# Reviewing a minibinder against a pyridoxamine 5'-phosphate oxidase family protein

A loop phenylalanine, lying within reach of all three binder helices, marks this site on a pyridoxamine 5'-phosphate oxidase family protein from Rhodobacterales. The binder has 73 residues. Structures and outcomes alike are computed, with binding predicted from modelled interfaces and never measured.

Target sequence: MTKDTFSPIRATDDDARQMAQNLIQHARIAALAFVNPENGAPHVTRVAFGLGAEGQWLTLVSDLAFHTRALRATPQVGLLLGEAPTKGDPLAFPRLSAQAKAEFVTRESKAHVSHREYWLKHHPKSALYVDFADFSFVTFTPLSADLNGGFGKAYHLKAEDMCLSS

Starting binder: MIKFRLFKNKSDLVKFIKRLIRRYLKKNFGDYDEDDVDAVFNAAFIDEIARMTPDNMSERQKEIFKELDKIFK

The two are predicted to dock like this:
Amino acid sequence: MTKDTFSPIRATDDDARQMAQNLIQHARIAALAFVNPENGAPHVTRVAFGLGAEGQWLTLVSDLAFHTRALRATPQVGLLLGEAPTKGDPLAFPRLSAQAKAEFVTRESKAHVSHREYWLKHHPKSALYVDFADFSFVTFTPLSADLNGGFGKAYHLKAEDMCLSS
Amino acid sequence: MIKFRLFKNKSDLVKFIKRLIRRYLKKNFGDYDEDDVDAVFNAAFIDEIARMTPDNMSERQKEIFKELDKIFK
Repeated sequence: MTKDTFSPIRATDDDARQMAQNLIQHARIAALAFVNPENGAPHVTRVAFGLGAEGQWLTLVSDLAFHTRALRATPQVGLLLGEAPTKGDPLAFPRLSAQAKAEFVTRESKAHVSHREYWLKHHPKSALYVDFADFSFVTFTPLSADLNGGFGKAYHLKAEDMCLSS
Repeated sequence: MIKFRLFKNKSDLVKFIKRLIRRYLKKNFGDYDEDDVDAVFNAAFIDEIARMTPDNMSERQKEIFKELDKIFK
């Protein structure tokens, strides 16, 4: 009774890890929160999201985009994964709010070639622009996250809880 | 080489960029549709165009034109 009546924040378990991994595996976009380099304020944009072959969190960004310039200046970011559908209570749907560190992948590196190959399987329209000279992959290394599973299920996750090893 | 042209409004700039995208897609991919044009435009250009205001229009167009040469040449 005492555990059931006081806190919506639950100890992490295998169901929580599986729910987070499902959100990560199926995400095709993310809300990216970053520091505005012009004034230090928070800013948020939508970016494409996907995985590398080894489970790396990736986006693909143009040098023209405001968020790209911001990531080069301040790599600490937030990511929101999980889209509410257009029907039902949007706050009842699962989402993952992560803190992460952004790192740019060197163009012409082996990592870039690998990410390009795997990304295109899940983002086929990217074939039209992935090779533009001003596009780069960015990895996000997750540090921690809050998982809201819906219906009173909430968890705090560490980086290891978000690994896609299985 | 794409010569710099100063456009007075976003709509004309967007039309110009989409014309370049269509030429690029025809040359490199053959058949394409307008969803393909939009995919390239939304990924590569929409964010910088969205941030244009009357006060910064000229400066931001210069930045776009630098990238046009890198992207299409």

Binder helix 1 rests on target Ala127, Leu128 and that phenylalanine, Phe132. Helix 2 runs from target Lys125 past Phe135 to Leu64 and Glu38, while helix 3 faces target Asp63 and Asp134. Every change is to the binder, and each design is built on and compared with the running best, initially the starting sequence.

## Y24M/A43W/E48H/I71L

Binder Tyr24 hydrogen-bonds to the target's Leu128 backbone and, like binder Ile71, touches Phe132. Binder Ala43 sits against target Tyr129 and Phe135, and Glu48 pairs with target Arg69. This design is far less likely to bind, by the model. No reliable pose emerges, though tryptophan may be too large for the space alanine fills.

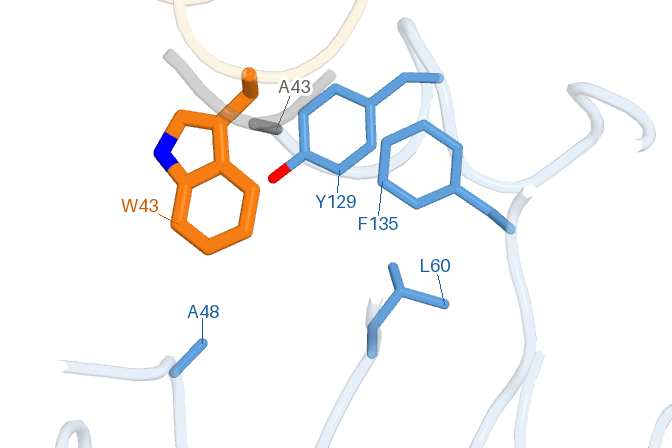
A43W beside target Ala48, Leu60, Tyr129 and Phe135, with the old side chain gray, the new one orange and target residues blue. The close-ups each come from a single predicted structure, whose polar contacts are dashed; the description keeps to bonds found in a majority of the models.

## R5K/E63R/E67F/K70L

Binder Arg5, in a loop, has no lasting contact. On helix 3, Glu63 grazes target Leu64, Lys70 grazes target Ala133, and Glu67 touches Leu64 while lying near the target's acidic Asp63 and Asp134. Predicted binding is improved, and all four changes carry forward.

Phe67 now lies against those same three residues, plausibly replacing charge repulsion with packing. Leu70 settles on Ala133, Arg63 reaches Leu64 despite the like charge of target Arg69, and binder Asp47 gains a hydrogen bond to the target's Phe66 backbone. No single change can take the credit.

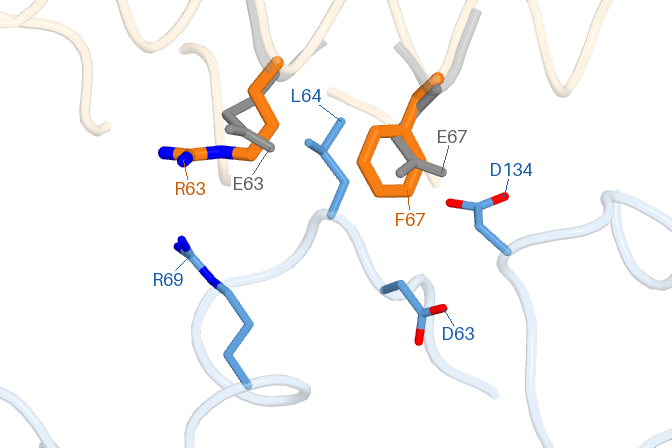
E67F and E63R with target Asp63, Leu64, Arg69 and Asp134.

## F29R/F45Y/D47L/L70P

Binder Phe29 covers target Ala127 and Leu128. Phe45, Asp47 and Leu70 touch target Leu64, Ala65 and Ala133 respectively. The modelled interaction gets much weaker. Arg29 keeps only Leu128, Leu47 cannot make the bond to Phe66, and Pro70 leaves Ala133. Binder Tyr24 also loses its hydrogen bond, suggesting that helix 1 has loosened.

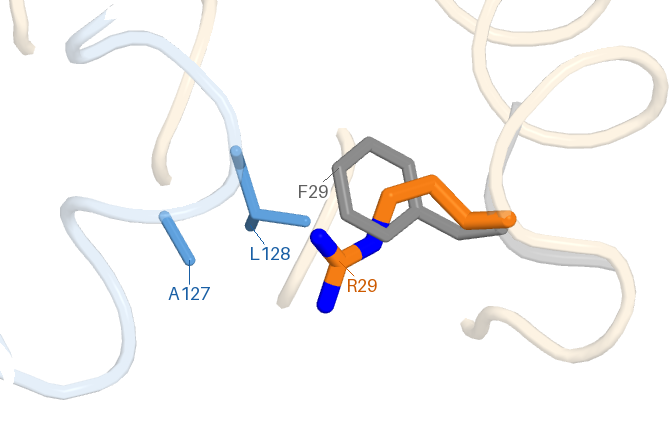
F29R with target Ala127 and Leu128.

## F29L/D36L/R51S/I71Y

On helix 2, binder Asp36 and Arg51 form salt bridges with target Lys125 and Glu38. Phe29 rests on target Ala127 and Leu128, and Ile71 on target Phe132 and Asp134. The design is predicted to bind far more weakly. Tyr71 adds hydrogen bonds to target Ser62 and Asp134, but both bridges vanish and Leu29 only brushes Leu128. Those losses probably outweigh the gain.

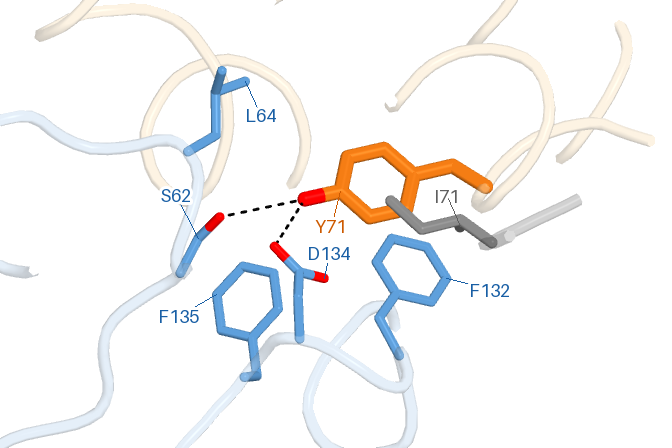
I71Y among target Ser62, Leu64, Phe132, Asp134 and Phe135.

## A50S/D69N

Neither binder Ala50, on helix 2, nor Asp69, on helix 3, holds a stable contact with the target. Predicted binding is stronger, and this design becomes the running best. The new residues make no lasting contact either, and binder Ile64 eases off target Leu64, so the contacts leave the gain unexplained.

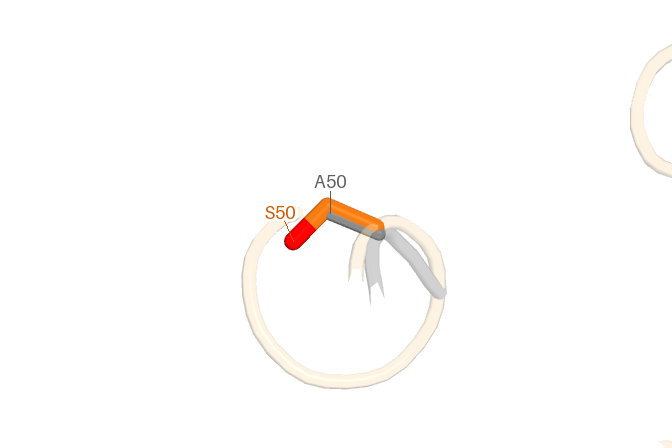
A50S, with no target residue near enough to be drawn.

## A44P/R51A

Binder Ala44 nestles against target Phe132 and Phe135, while Arg51 pairs with target Glu38 and leans on Phe66. Predicted binding is sharply reduced. Pro44 retains only Phe135, Ala51 loses both partners, and binder Asp47 lets go of target Ala65 and Phe66. Proline lacks the backbone NH that a helix uses, so distortion of helix 2 may compound the lost bridge.

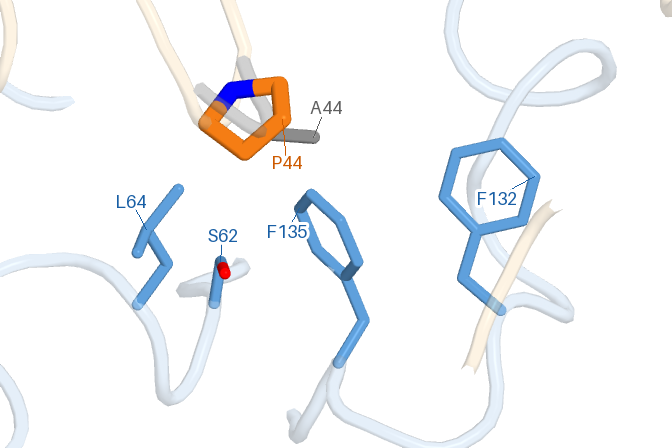
A44P near target Ser62, Leu64, Phe132 and Phe135.

## A39G/E48D/I64R/L70K

Binder Ala39 touches target Lys125, Glu48 and, faintly, Ile64 meet target Leu64, and Leu70 rests on target Ala133. By the model, binding becomes much less likely. Arg64 gains a salt bridge to target Asp134, but Gly39 leaves Lys125, and binder Ala43 and Phe45 slip off target Phe135 and Leu64. Glycine's flexibility may help unseat helix 2.

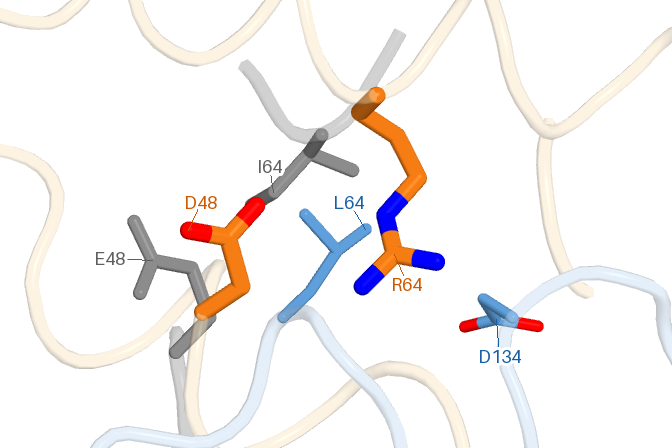
I64R and E48D with target Leu64 and Asp134.

## Y24V/D33N/D36E/I71R

Binder Tyr24 bonds to the target's Leu128 backbone and shares Phe132 with Ile71. Asp36 pairs with target Lys125, which Asp33, in a binder loop, just reaches. The modelled interaction gets weaker. Arg71 bonds to target Ser62 and bridges to Asp134, but Val24 and Asn33 lose contact, and Glu36 misses the Lys125 bridge despite keeping its charge. Reach appears to matter along with charge.

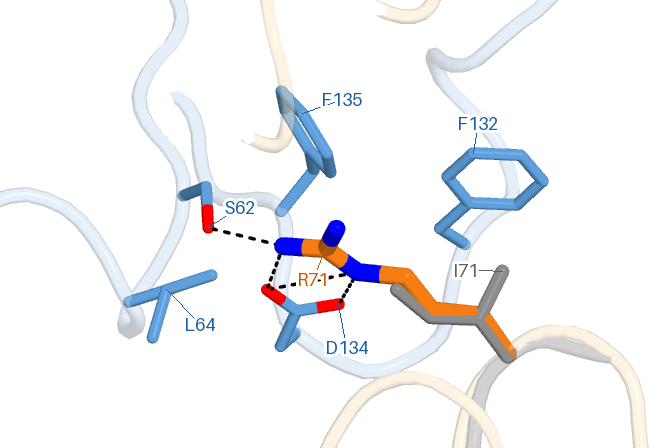
I71R among target Ser62, Leu64, Phe132, Asp134 and Phe135.

## R51K/R63W

Binder Arg51 pairs with target Glu38, and in the running best Arg63 hydrogen-bonds to the target's Asp63 backbone. Predicted binding is reduced. Lys51 still touches target Phe66 but makes no bridge, perhaps because it is shorter than arginine. Trp63 contacts target Leu64 and Arg69 without the hydrogen bond, and binder Asp47 loses its contacts too.

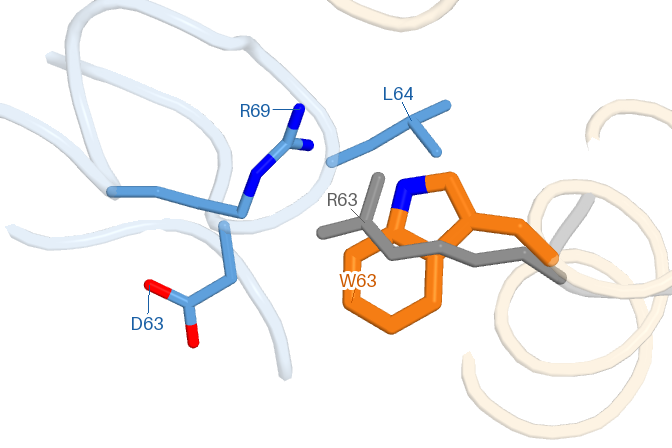
R63W with target Asp63, Leu64 and Arg69.

## A39Q/D47P/R51G/I71L

Binder Ala39 meets target Lys125, Asp47 bonds to the target's Phe66 backbone, Arg51 bridges to Glu38, and Ile71 spans target Phe132 and Asp134. Predicted binding is much weaker. Gln39 keeps its contact, but the bond and bridge disappear and Leu71 retains only Phe132. Proline and glycine together probably also destabilize helix 2.

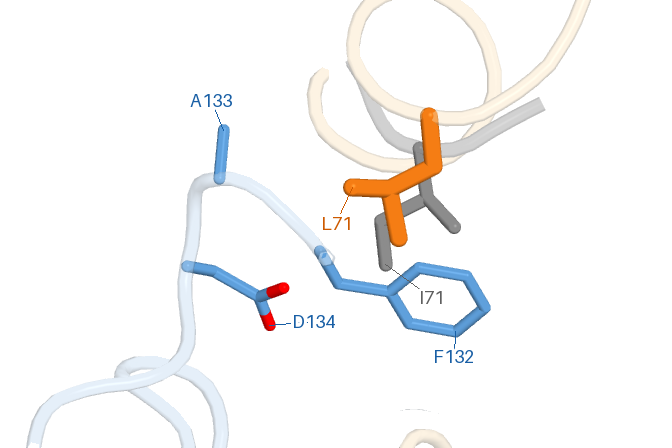
I71L with target Phe132, Ala133 and Asp134.

## A39F/A44V

Both alanines are on binder helix 2, Ala39 against target Lys125 and Ala44 against target Phe132 and Phe135. The design is predicted to bind much more weakly. The larger residues keep those partners, and Phe39 adds target Tyr129, yet binder Ala43 parts from Phe135 and Asp47 from target Ala65. The extra bulk may prop the helix away from the surface.

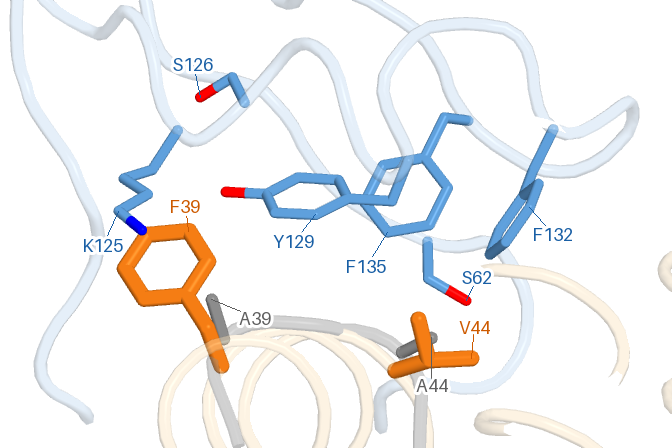
A44V and A39F with target Ser62, Lys125, Ser126, Tyr129, Phe132 and Phe135.

## A39M/F45K/D47M/R63Y

Binder Ala39 touches target Lys125 and Phe45 touches target Leu64, while Asp47 and Arg63 each hydrogen-bond to the target backbone. The model makes this design far less likely to bind and cannot place it with confidence. Removing both bonding side chains and putting a charge beside Leu64 are plausible causes.

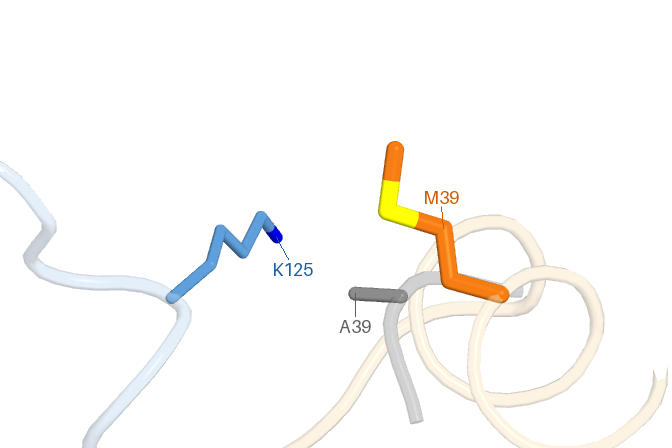
A39M beside target Lys125, with the variant laid onto the earlier design's pose.

## K5L/Y24H/D47P/F67Y

Binder Lys5 has no regular partner, Tyr24 and Asp47 bond to the backbone of target Leu128 and Phe66, and Phe67 covers target Asp63, Leu64 and Asp134. Predicted binding is weaker. Tyr67 keeps all three contacts, and His24 and Pro47 still touch target Phe132 and Ala65. Both hydrogen bonds are gone, however, making them the likelier explanation.

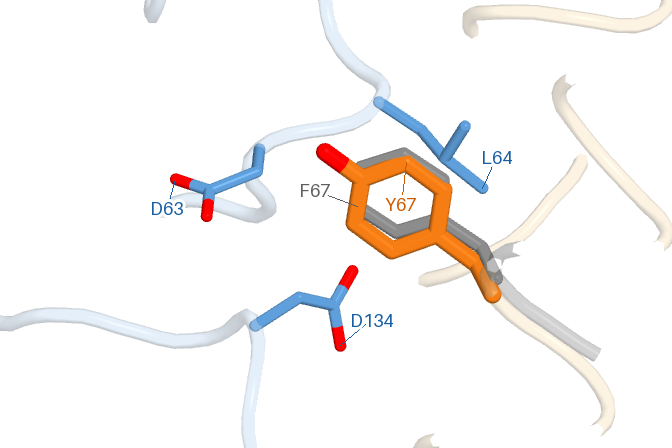
F67Y against target Asp63, Leu64 and Asp134.

## Y24F/A39S/A43N/F67L

Binder Tyr24 bonds to target Leu128, Ala39 meets target Lys125, Ala43 fits against target Tyr129 and Phe135, and Phe67 covers target Asp63, Leu64 and Asp134. The modelled interaction weakens greatly. Phe24 keeps target Phe132 but has no hydroxyl for the bond. Ser39 makes only glancing contact, Asn43 loses Phe135 and Leu67 loses Asp63, so the cost is probably spread across the interface.

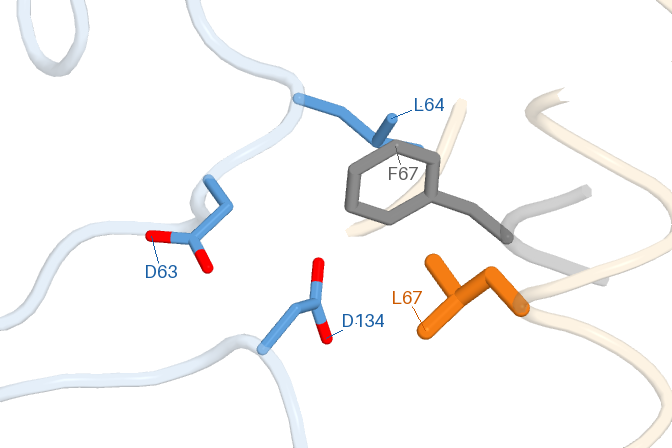
F67L against target Asp63, Leu64 and Asp134.

## L25K/E48K/F67R/L70F

Binder Leu25 rests on target Leu128, Glu48 and Phe67 on target Leu64, and Leu70 on target Ala133. Predicted binding is greatly reduced, and no dependable pose results. Three new positive charges at positions that face leucines may be poorly tolerated.

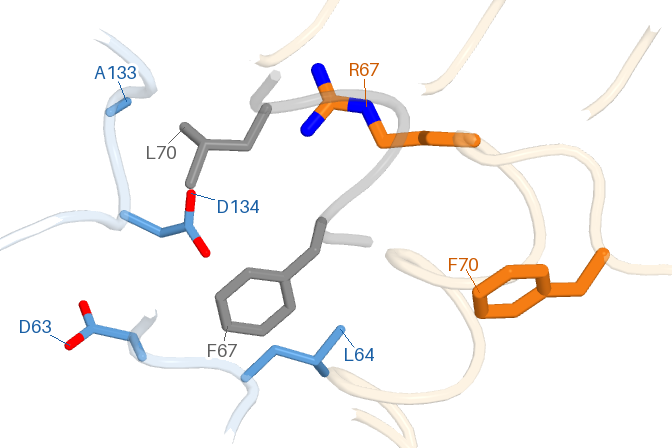
F67R and L70F with target Asp63, Leu64, Ala133 and Asp134, the variant laid onto the earlier design's pose.

## F29K/F45E/R51A/F72L

Binder Phe29 covers target Ala127 and Leu128, Phe45 touches target Leu64, Arg51 pairs with target Glu38, and Phe72 skims target Phe132. This design is much less likely to bind, by the model. Lys29 only grazes Ala127, Glu45 moves to target Ala65 and His67, and Ala51 and Leu72 lose contact. Binder Tyr24 and Leu25 also release Leu128, suggesting that the binder shifts once its aromatic contacts go.

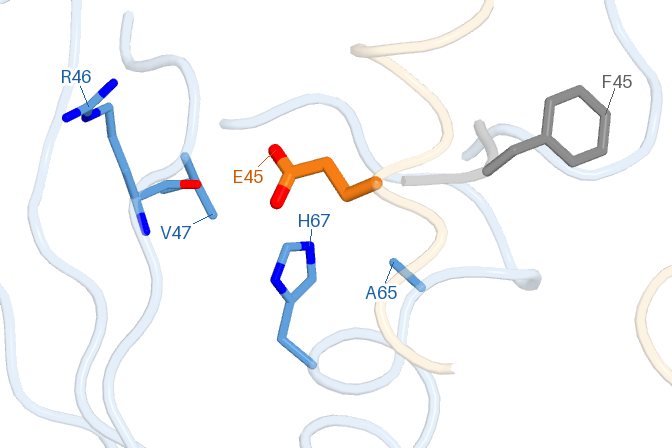
F45E with target Arg46, Val47, Ala65 and His67, the old binder laid onto the new pose.

## The resulting binder

The overall best carries R5K/A50S/E63R/E67F/D69N/K70L. It is predicted to bind far more tightly than the starting binder, and its interface is modelled with confidence.

Its sequence: MIKFKLFKNKSDLVKFIKRLIRRYLKKNFGDYDEDDVDAVFNAAFIDEISRMTPDNMSERQKRIFKFLNLIFK

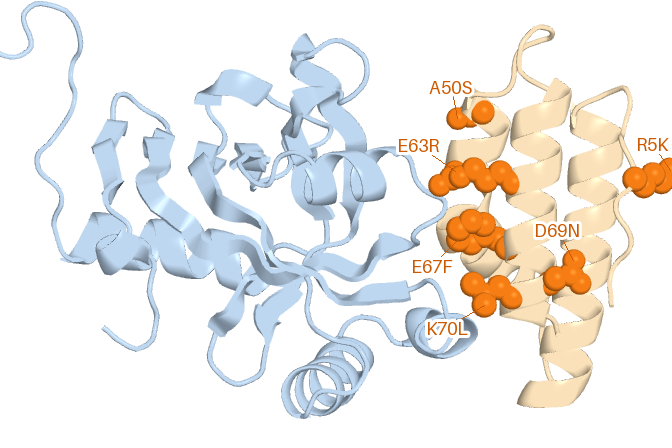
The whole final complex, target pale blue and binder pale orange, with side chains that differ from the start as orange spheres.

## What this target wants

Every design combines changes, so preferences at single positions are inferences. The predictions favor hydrophobic cover for target Leu128 and Phe132, supplied by binder Tyr24, Leu25, Phe29, Val40 and Ile71. They favor alanine at binder positions 39, 43 and 44, where helix 2 lies close against target Lys125, Tyr129, Phe132 and Phe135. Binder Phe45 and Phe67 suit target Leu64, and Leu70 suits Ala133.

The favored polar contacts are specific. Binder Asp36 and Arg51 form salt bridges to target Lys125 and Glu38, and even replacements of the same charge lose them. Binder Tyr24, Asp47 and Arg63 hydrogen-bond to the backbone of target Leu128, Phe66 and Asp63.

The predictions argue against an acid at binder position 67, charges in place of the hydrophobic contacts, bulk at the three alanines, and proline or glycine in the interface helices. New polar bonds to target Ser62 or Asp134 never make up for accompanying losses here, so they are best tested with the existing contacts intact.